A helical minibinder against a Gemella DUF1934 protein

The starting design is a 70-residue minibinder that lies against the strands of a DUF1934 domain-containing protein from Gemella. Its second helix supplies most of the nonpolar contact, the first and third helices flank it, and the loop leading into it meets a polar, charged patch. All structures and binding outcomes here are predictions, unsupported by any affinity measurement.

Target sequence: MDSKIKITTYVDSEKIHEESYLGSFLEQTSSEKISYSDKNNKKIKIFIDKIKESVSIEKDDSKMYLAYTKTSNDYSTQYGQMKLETQLVNISKKTKNNLTLYEIVYNIHFGSNDKQKNKLKILVKNI

Starting binder sequence: NKEKEAIELAKKIFPDDPADLFIAIALVKKAVKSKDPKEKEKSKRIALALAEGFGKIEEVKKLEKVLNEI

Backbone model:
Amino acid sequence: MDSKIKITTYVDSEKIHEESYLGSFLEQTSSEKISYSDKNNKKIKIFIDKIKESVSIEKDDSKMYLAYTKTSNDYSTQYGQMKLETQLVNISKKTKNNLTLYEIVYNIHFGSNDKQKNKLKILVKNI
Amino acid sequence: NKEKEAIELAKKIFPDDPADLFIAIALVKKAVKSKDPKEKEKSKRIALALAEGFGKIEEVKKLEKVLNEI
Repeated sequence: MDSKIKITTYVDSEKIHEESYLGSFLEQTSSEKISYSDKNNKKIKIFIDKIKESVSIEKDDSKMYLAYTKTSNDYSTQYGQMKLETQLVNISKKTKNNLTLYEIVYNIHFGSNDKQKNKLKILVKNI
Repeated sequence: NKEKEAIELAKKIFPDDPADLFIAIALVKKAVKSKDPKEKEKSKRIALALAEGFGKIEEVKKLEKVLNEI
């Protein structure tokens, strides 16, 4: 079903960006799926697995996987490959009327004590 | 400060893609903190490769200049 999707991004508690898209929201028993197209017509898909308590973010030919266990992600570009360690910190979901709010908090690790804390807020309004 | 300048440019380049935005910011931070010149340069190149895919040519040129000073 068509949905209005607002994405708000934070790095180290600082609000970086907020933008709205037309997309889709599919709520299933074990998972939830949010998809929209960016301004370059690249499809963004966010899958929330309620059983595994994990999140995947897919864009065309790349995938980032977030789980409470520290996860190594290979991020490939035309200029090379880099391993990024991610770790999910929290997923929350709140539903009120036709609005669903996700907050997904995860870390990117780049060293023994060095990390970046990311928060992705996703507000879904069913149309 | 060149780290902050690079992060502000990334925000202008990647606002619609939260995964790539988060990765680009992490790569800039890694380039600043890395002690290994090979890993530092790799982080810069991957950040630039991500940025080039978004078609904001002038912002990407500015980002490359700033990263070369890191």

At the centre, binder Phe22 rests on target Thr9, Tyr106 and Asn118, and binder Ile23 on target Met64, Tyr75 and Leu84. Below, residues belong to the binder unless assigned to the target. Each mutant is built from and compared with the reference, the best design so far.

With D16E, the binder is less likely to bind, by the model. Asp16 lies against target Tyr21 and pairs with target Lys39, whereas the mutant cannot be placed reliably. Since the charge is unchanged, glutamate's extra length is the probable difficulty.

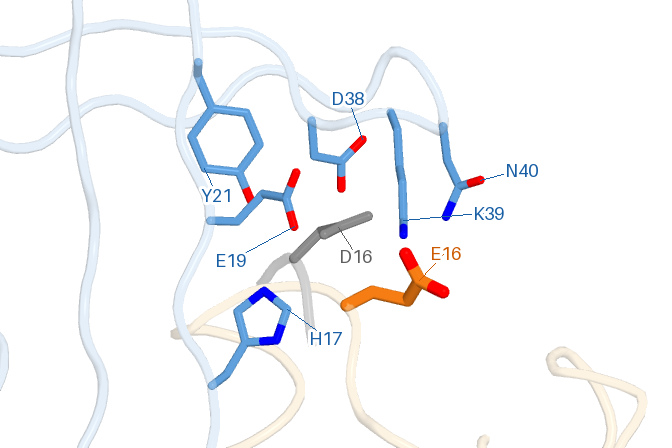
D16E near target Tyr21 and Lys39, with the old side chain gray, the new one orange and target residues blue. Each close-up shows one of several predicted models, with close polar atoms joined by dashes; a bond that most other predictions lack is treated as absent in the text.

P15E with S43T leaves the modelled interaction about the same. Loop residue 15 hydrogen-bonds to target His17 through its backbone, which glutamate does too. In helix 3, Thr43 makes fuller contact with target Met82, without evident benefit.

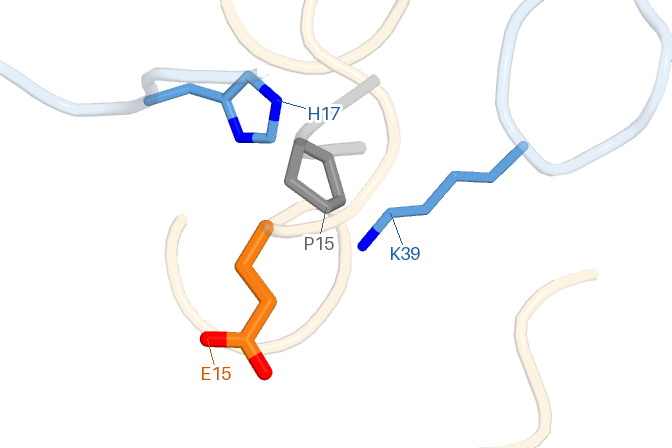
P15E beside target His17 and Lys39.

L21H and F22W together make little difference to predicted binding. His21 keeps leucine's contact with target Ile16, while Trp22 shifts toward target Met64, Leu84 and Ile108 and still touches target Tyr106. This central site seems to accept either aromatic side chain.

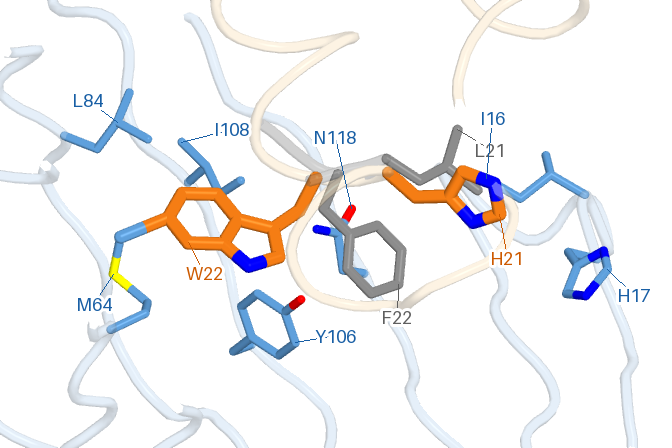
F22W and L21H among target Ile16, Met64, Leu84 and Tyr106.

The P15S, S43Y mutant is expected to bind much as the reference does. The backbone bond to target His17 again survives, and Tyr43 leans on target Met82, which serine only grazes. Neither position appears very selective.

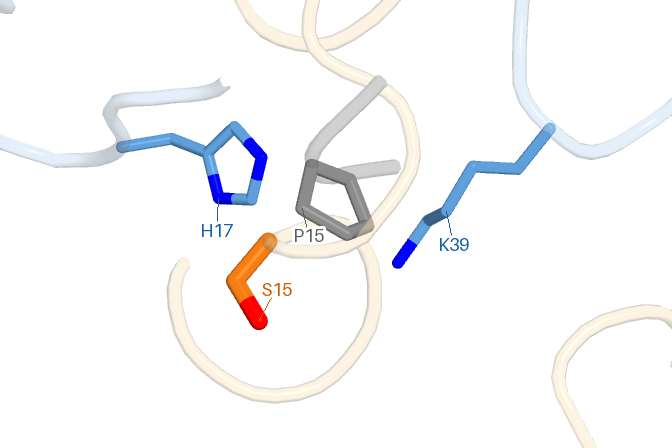
P15S with target His17 and Lys39.

When F22Q is combined with K30R, the modelled interaction gets weaker. In the reference, Phe22 occupies the central site and Lys30 lies along target Met82 and Phe110; the mutant has no dependable docked arrangement. Loss of the aromatic ring is a plausible cause, although neither substitution is tested alone.

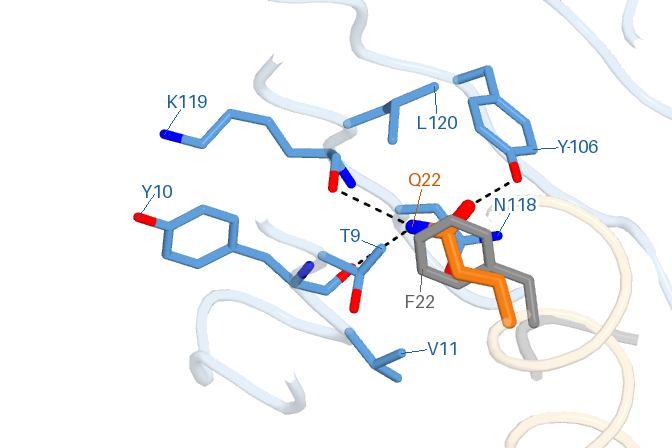
F22Q amid target Thr9, Tyr106 and Asn118.

K11M is expected to give a weaker binder. Lys11, in helix 1, forms a salt bridge with target Glu14 and touches target Ile16. Methionine offers a similar reach without the charge, and the model no longer settles on a binding mode, suggesting that the amino group matters.

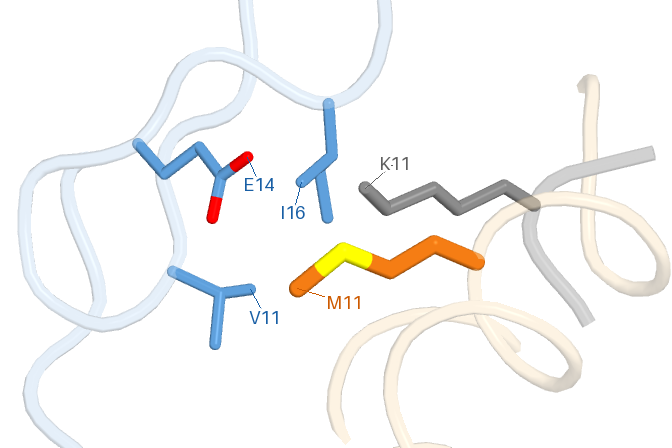
K11M near target Glu14 and Ile16.

With D17N and I46Q, the modelled interface improves greatly, and this mutant becomes the reference. Asp17 pairs with target Lys59 but sits near the like charge of target Asp38; neutral Asn17 instead hydrogen-bonds to that aspartate and touches target Ile44. Gln46 retains isoleucine's contact with target Met82. The loop shows the clearer chemical change, but the gain cannot be assigned to either substitution.

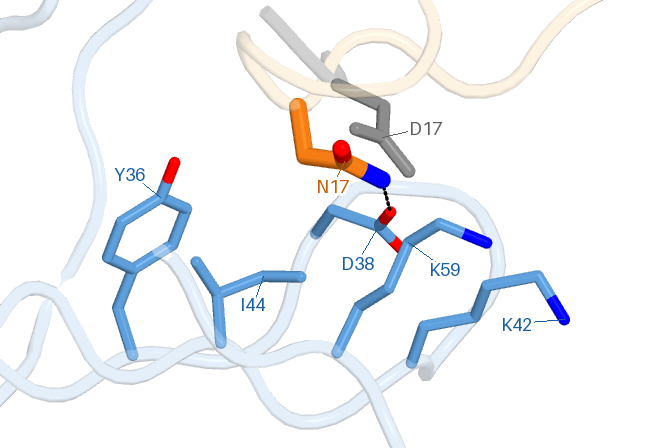
D17N among target Asp38, Ile44 and Lys59.

F14H makes the design more likely to bind, by the model, and is carried forward. Phe14 touches target Tyr75, whereas His14 has no persistent partner on the target. The benefit may be indirect, since nearby Asp16 exchanges its contacts with target His17 for ones with target Tyr21, Tyr36 and Asp38.

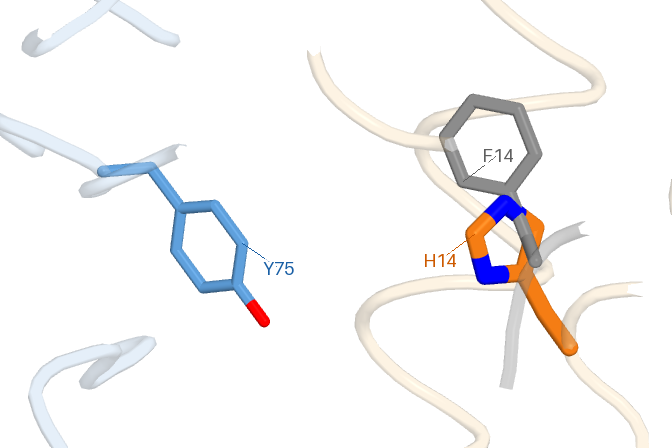
F14H and target Tyr75.

The modelled interaction gets much weaker with N17M. Asn17 now rests against target Lys59, and methionine keeps that contact while also reaching target Ile44. A longer, nonpolar side chain probably suits these charged surroundings poorly, despite the added packing.

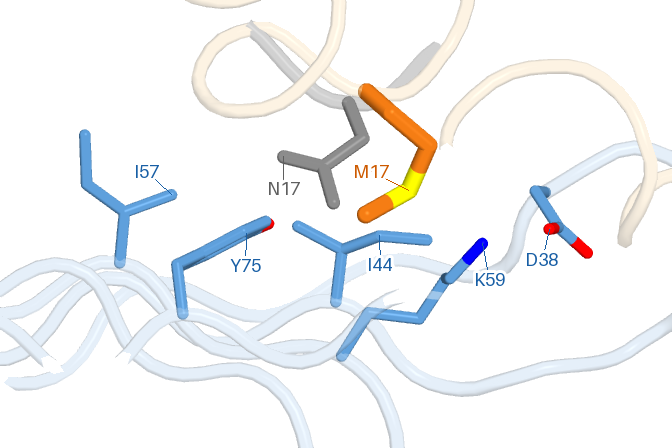
N17M beside target Ile44 and Lys59.

D16L with K33Y is far less likely to bind, by the model. Asp16 makes hydrogen bonds to target Tyr21 and the backbone of target Lys39, while Lys33 only brushes target Asp114. No reliable complex emerges for the mutant. Leucine, whose side chain cannot hydrogen-bond, is the likelier cause.

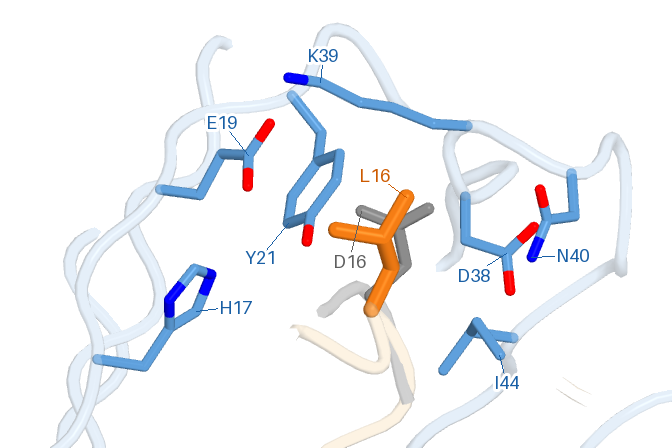
D16L near target Tyr21, Asp38 and Lys39.

D16S with F54S is expected to be a stronger binder, and both substitutions enter the reference. Ser16 keeps the backbone bond to target Tyr36 and replaces a like-charge approach to target Asp38 with a hydrogen bond. Ser54 gives up phenylalanine's marginal contact with target Asn40 and Lys59. Relief of repulsion may contribute, though the two effects are not separated.

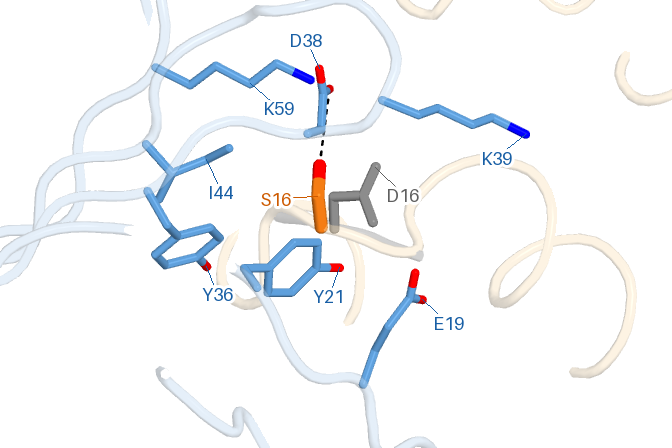
D16S among target Tyr21, Tyr36 and Asp38.

On introducing A26N and A49T, the modelled interface deteriorates sharply. Asn26 stays against target Ile108 and Phe110 and adds a hydrogen bond to target Asn118, but the backbone bonds from residues 22 and 26 to target Gln116 disappear. Thr49 keeps target Tyr79 and loses target Thr77. Either alanine site may have little room to spare.

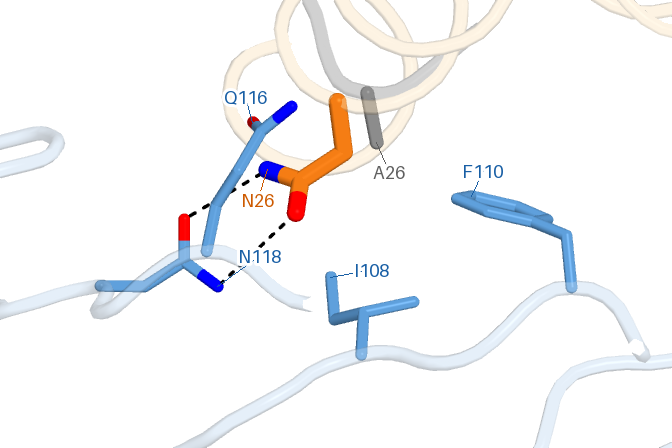
A26N with target Ile108, Phe110, Gln116 and Asn118.

The S16F, K29Y mutant is expected to be a much weaker binder. Phe16 spreads over target Asp38, Lys39 and Asn40, giving up serine's hydrogen bonds to target Tyr36 and Asp38. Tyr29 reaches target Phe110, where lysine had only glancing contacts elsewhere. The result is consistent with a need for a small polar residue at 16.

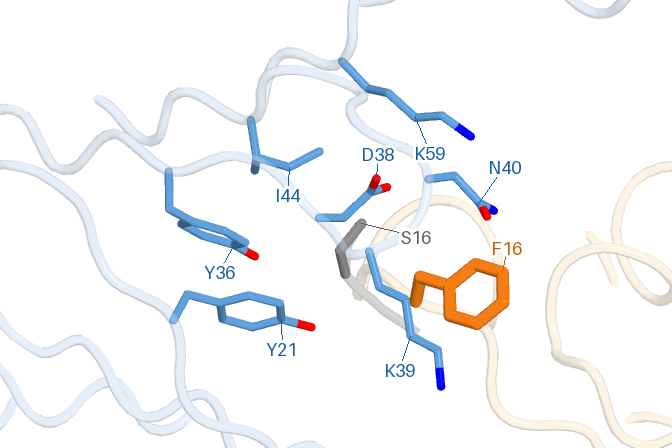
S16F near target Tyr36, Asp38, Lys39 and Asn40.

Under Q46I and L50N, both in helix 3, the modelled interaction gets weaker. Ile46 keeps target Met82 and adds target Tyr75. Asn50 hydrogen-bonds to that tyrosine but loses leucine's contact with target Thr77, and Asp20 loses its own bond to the tyrosine. Either this exchange or the removal of Gln46 could be responsible.

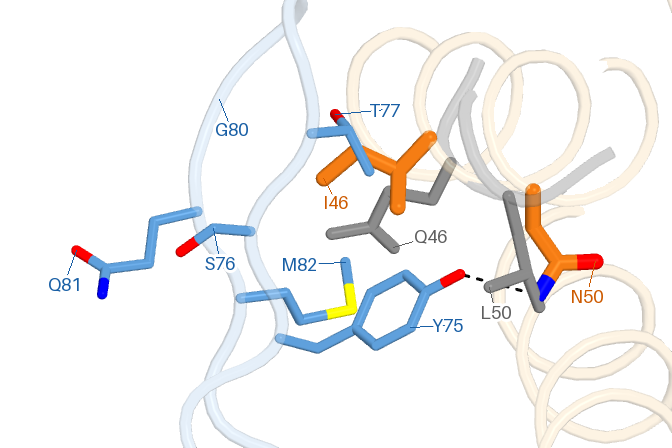
Q46I and L50N beside target Tyr75, Thr77 and Met82.

I25N with A49L leaves predicted binding essentially unchanged. Asn25 keeps target Val11 but not target Ile16, and Leu49 keeps target Tyr79 but not target Thr77. Lys11 trades a hydrogen bond for a salt bridge with target Glu14, which may offset the lost packing.

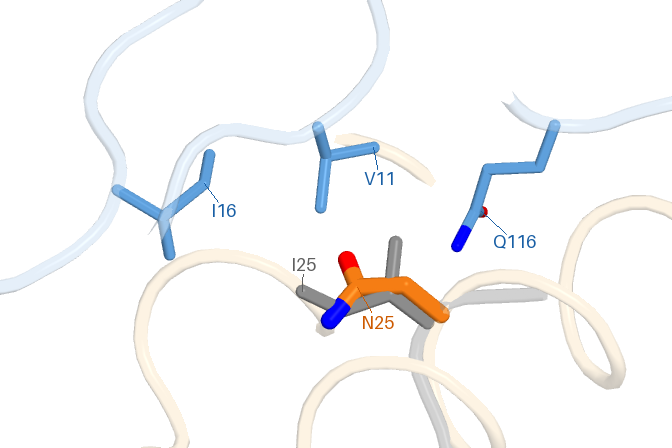
I25N near target Val11 and Ile16.

After A19Y and D20I, the modelled interface deteriorates markedly. Ala19, early in helix 2, fits against target Ile57 and Met64; tyrosine keeps both and adds hydrogen bonds to target Ser62. Ile20, however, cannot make aspartate's bond to target Tyr75, and Pro15, Pro18 and Leu21 all lose contacts. The added bulk may displace this end of the helix.

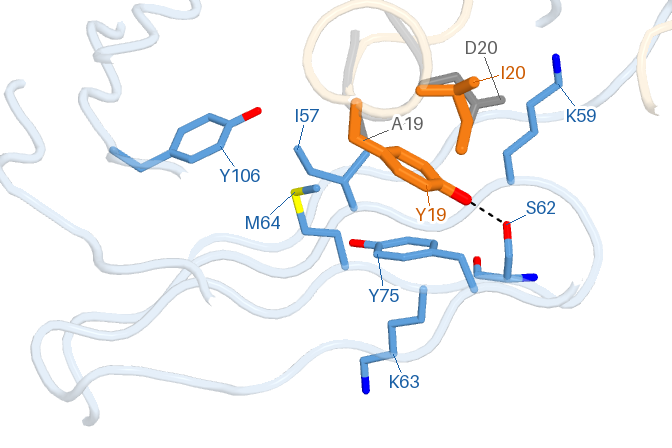
A19Y and D20I among target Ile57, Ser62, Met64 and Tyr75.

N17D with E52V is about as likely to bind as the reference, by the model. Where Asn17 simply touches target Lys59, aspartate forms salt bridges with both it and target Lys42. Val52 stays against target Gln78 and Tyr79 without glutamate's hydrogen bonds. The effects may cancel, or aspartate may be acceptable now that residue 16 is neutral.

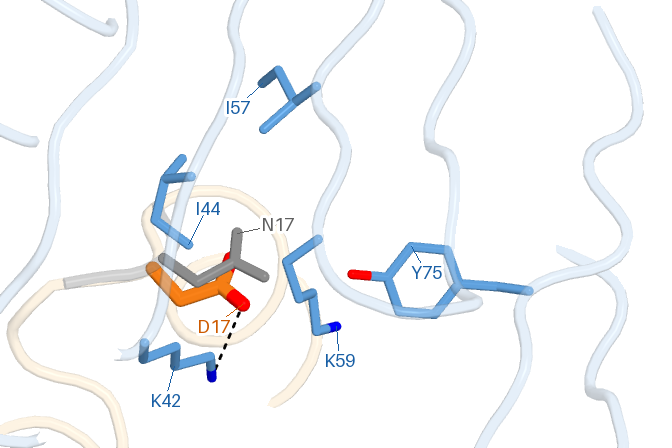
N17D with target Lys42, Ile44 and Lys59.

For L21N with E52L, the modelled interaction gets weaker. Leu21 rests on target His17, which asparagine only skims, and Leu52 retains just a trace of glutamate's hold on target Gln78 and Tyr79. Loosened packing at both sites is a reasonable explanation.

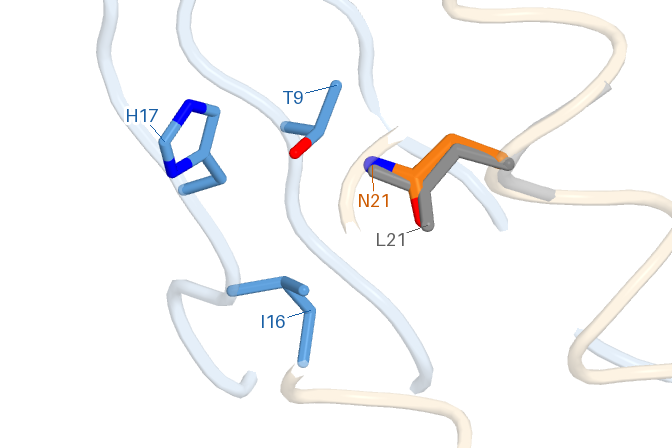
L21N near target Thr9, Ile16 and His17.

N17T with K29R is expected to be a far weaker binder. Thr17 keeps target Lys59 and adds target Ile44, while Arg29 gains a salt bridge to target Asp12 and a hydrogen bond to target Gln116. Yet Pro15 and Ser16 both lose contact with target Tyr21. Threonine branches close to the backbone and may distort the loop, although its effect is not isolated.

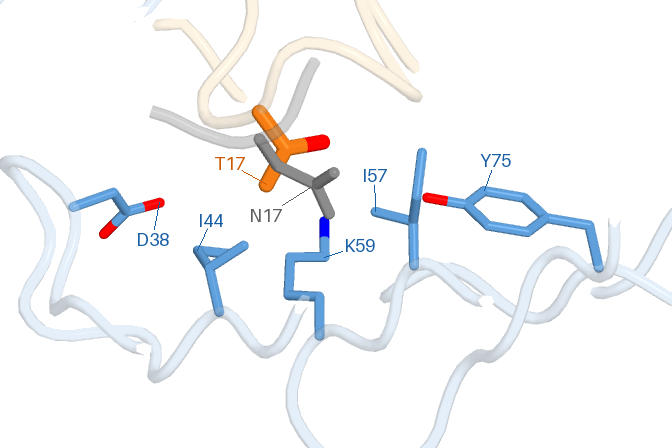
N17T beside target Asp38, Ile44 and Lys59.

The best design of the series carries F14H, D16S, D17N, I46Q and F54S. It is expected to be a much stronger binder than the start, and its interface is modelled with confidence.

Final binder sequence: NKEKEAIELAKKIHPSNPADLFIAIALVKKAVKSKDPKEKEKSKRQALALAEGSGKIEEVKKLEKVLNEI

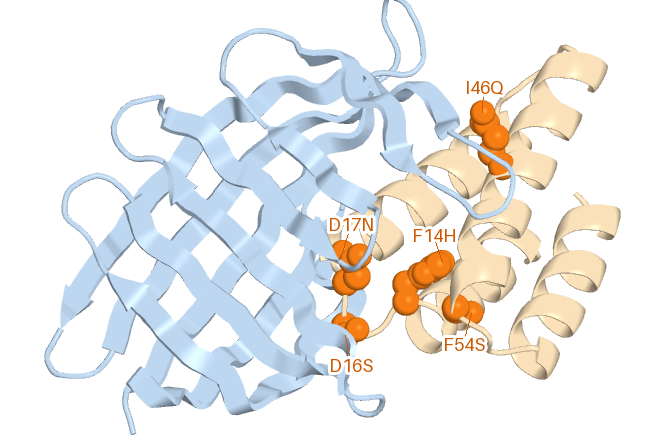
The whole final complex, with the target pale blue, the binder pale orange and side chains that differ from the start as orange spheres.

Against this target, the predictions favor a nonpolar face on helix 2: an aromatic residue at 22 near target Tyr106, supported by Pro18, Ile23 and Leu27, with small alanines at 19 and 26. Around it, the favored design has Lys11 against target Ile16, Asp20 and Leu50 at target Tyr75, Gln46 on target Met82, and Glu52 at target Gln78 and Tyr79. Many of these preferences rest on paired substitutions or on contacts alone. Positions 15 and 43 appear permissive.

In the loop, the predictions favor histidine over phenylalanine at 14, a small neutral hydrogen-bonding residue such as serine at 16 beside target Asp38, and asparagine, or possibly aspartate, at 17 beside target Lys59. They disfavor longer or nonpolar side chains at 16, methionine and perhaps threonine at 17, an uncharged residue such as methionine at 11, and probably added bulk at 19 or 26, even when the larger side chain makes new contacts.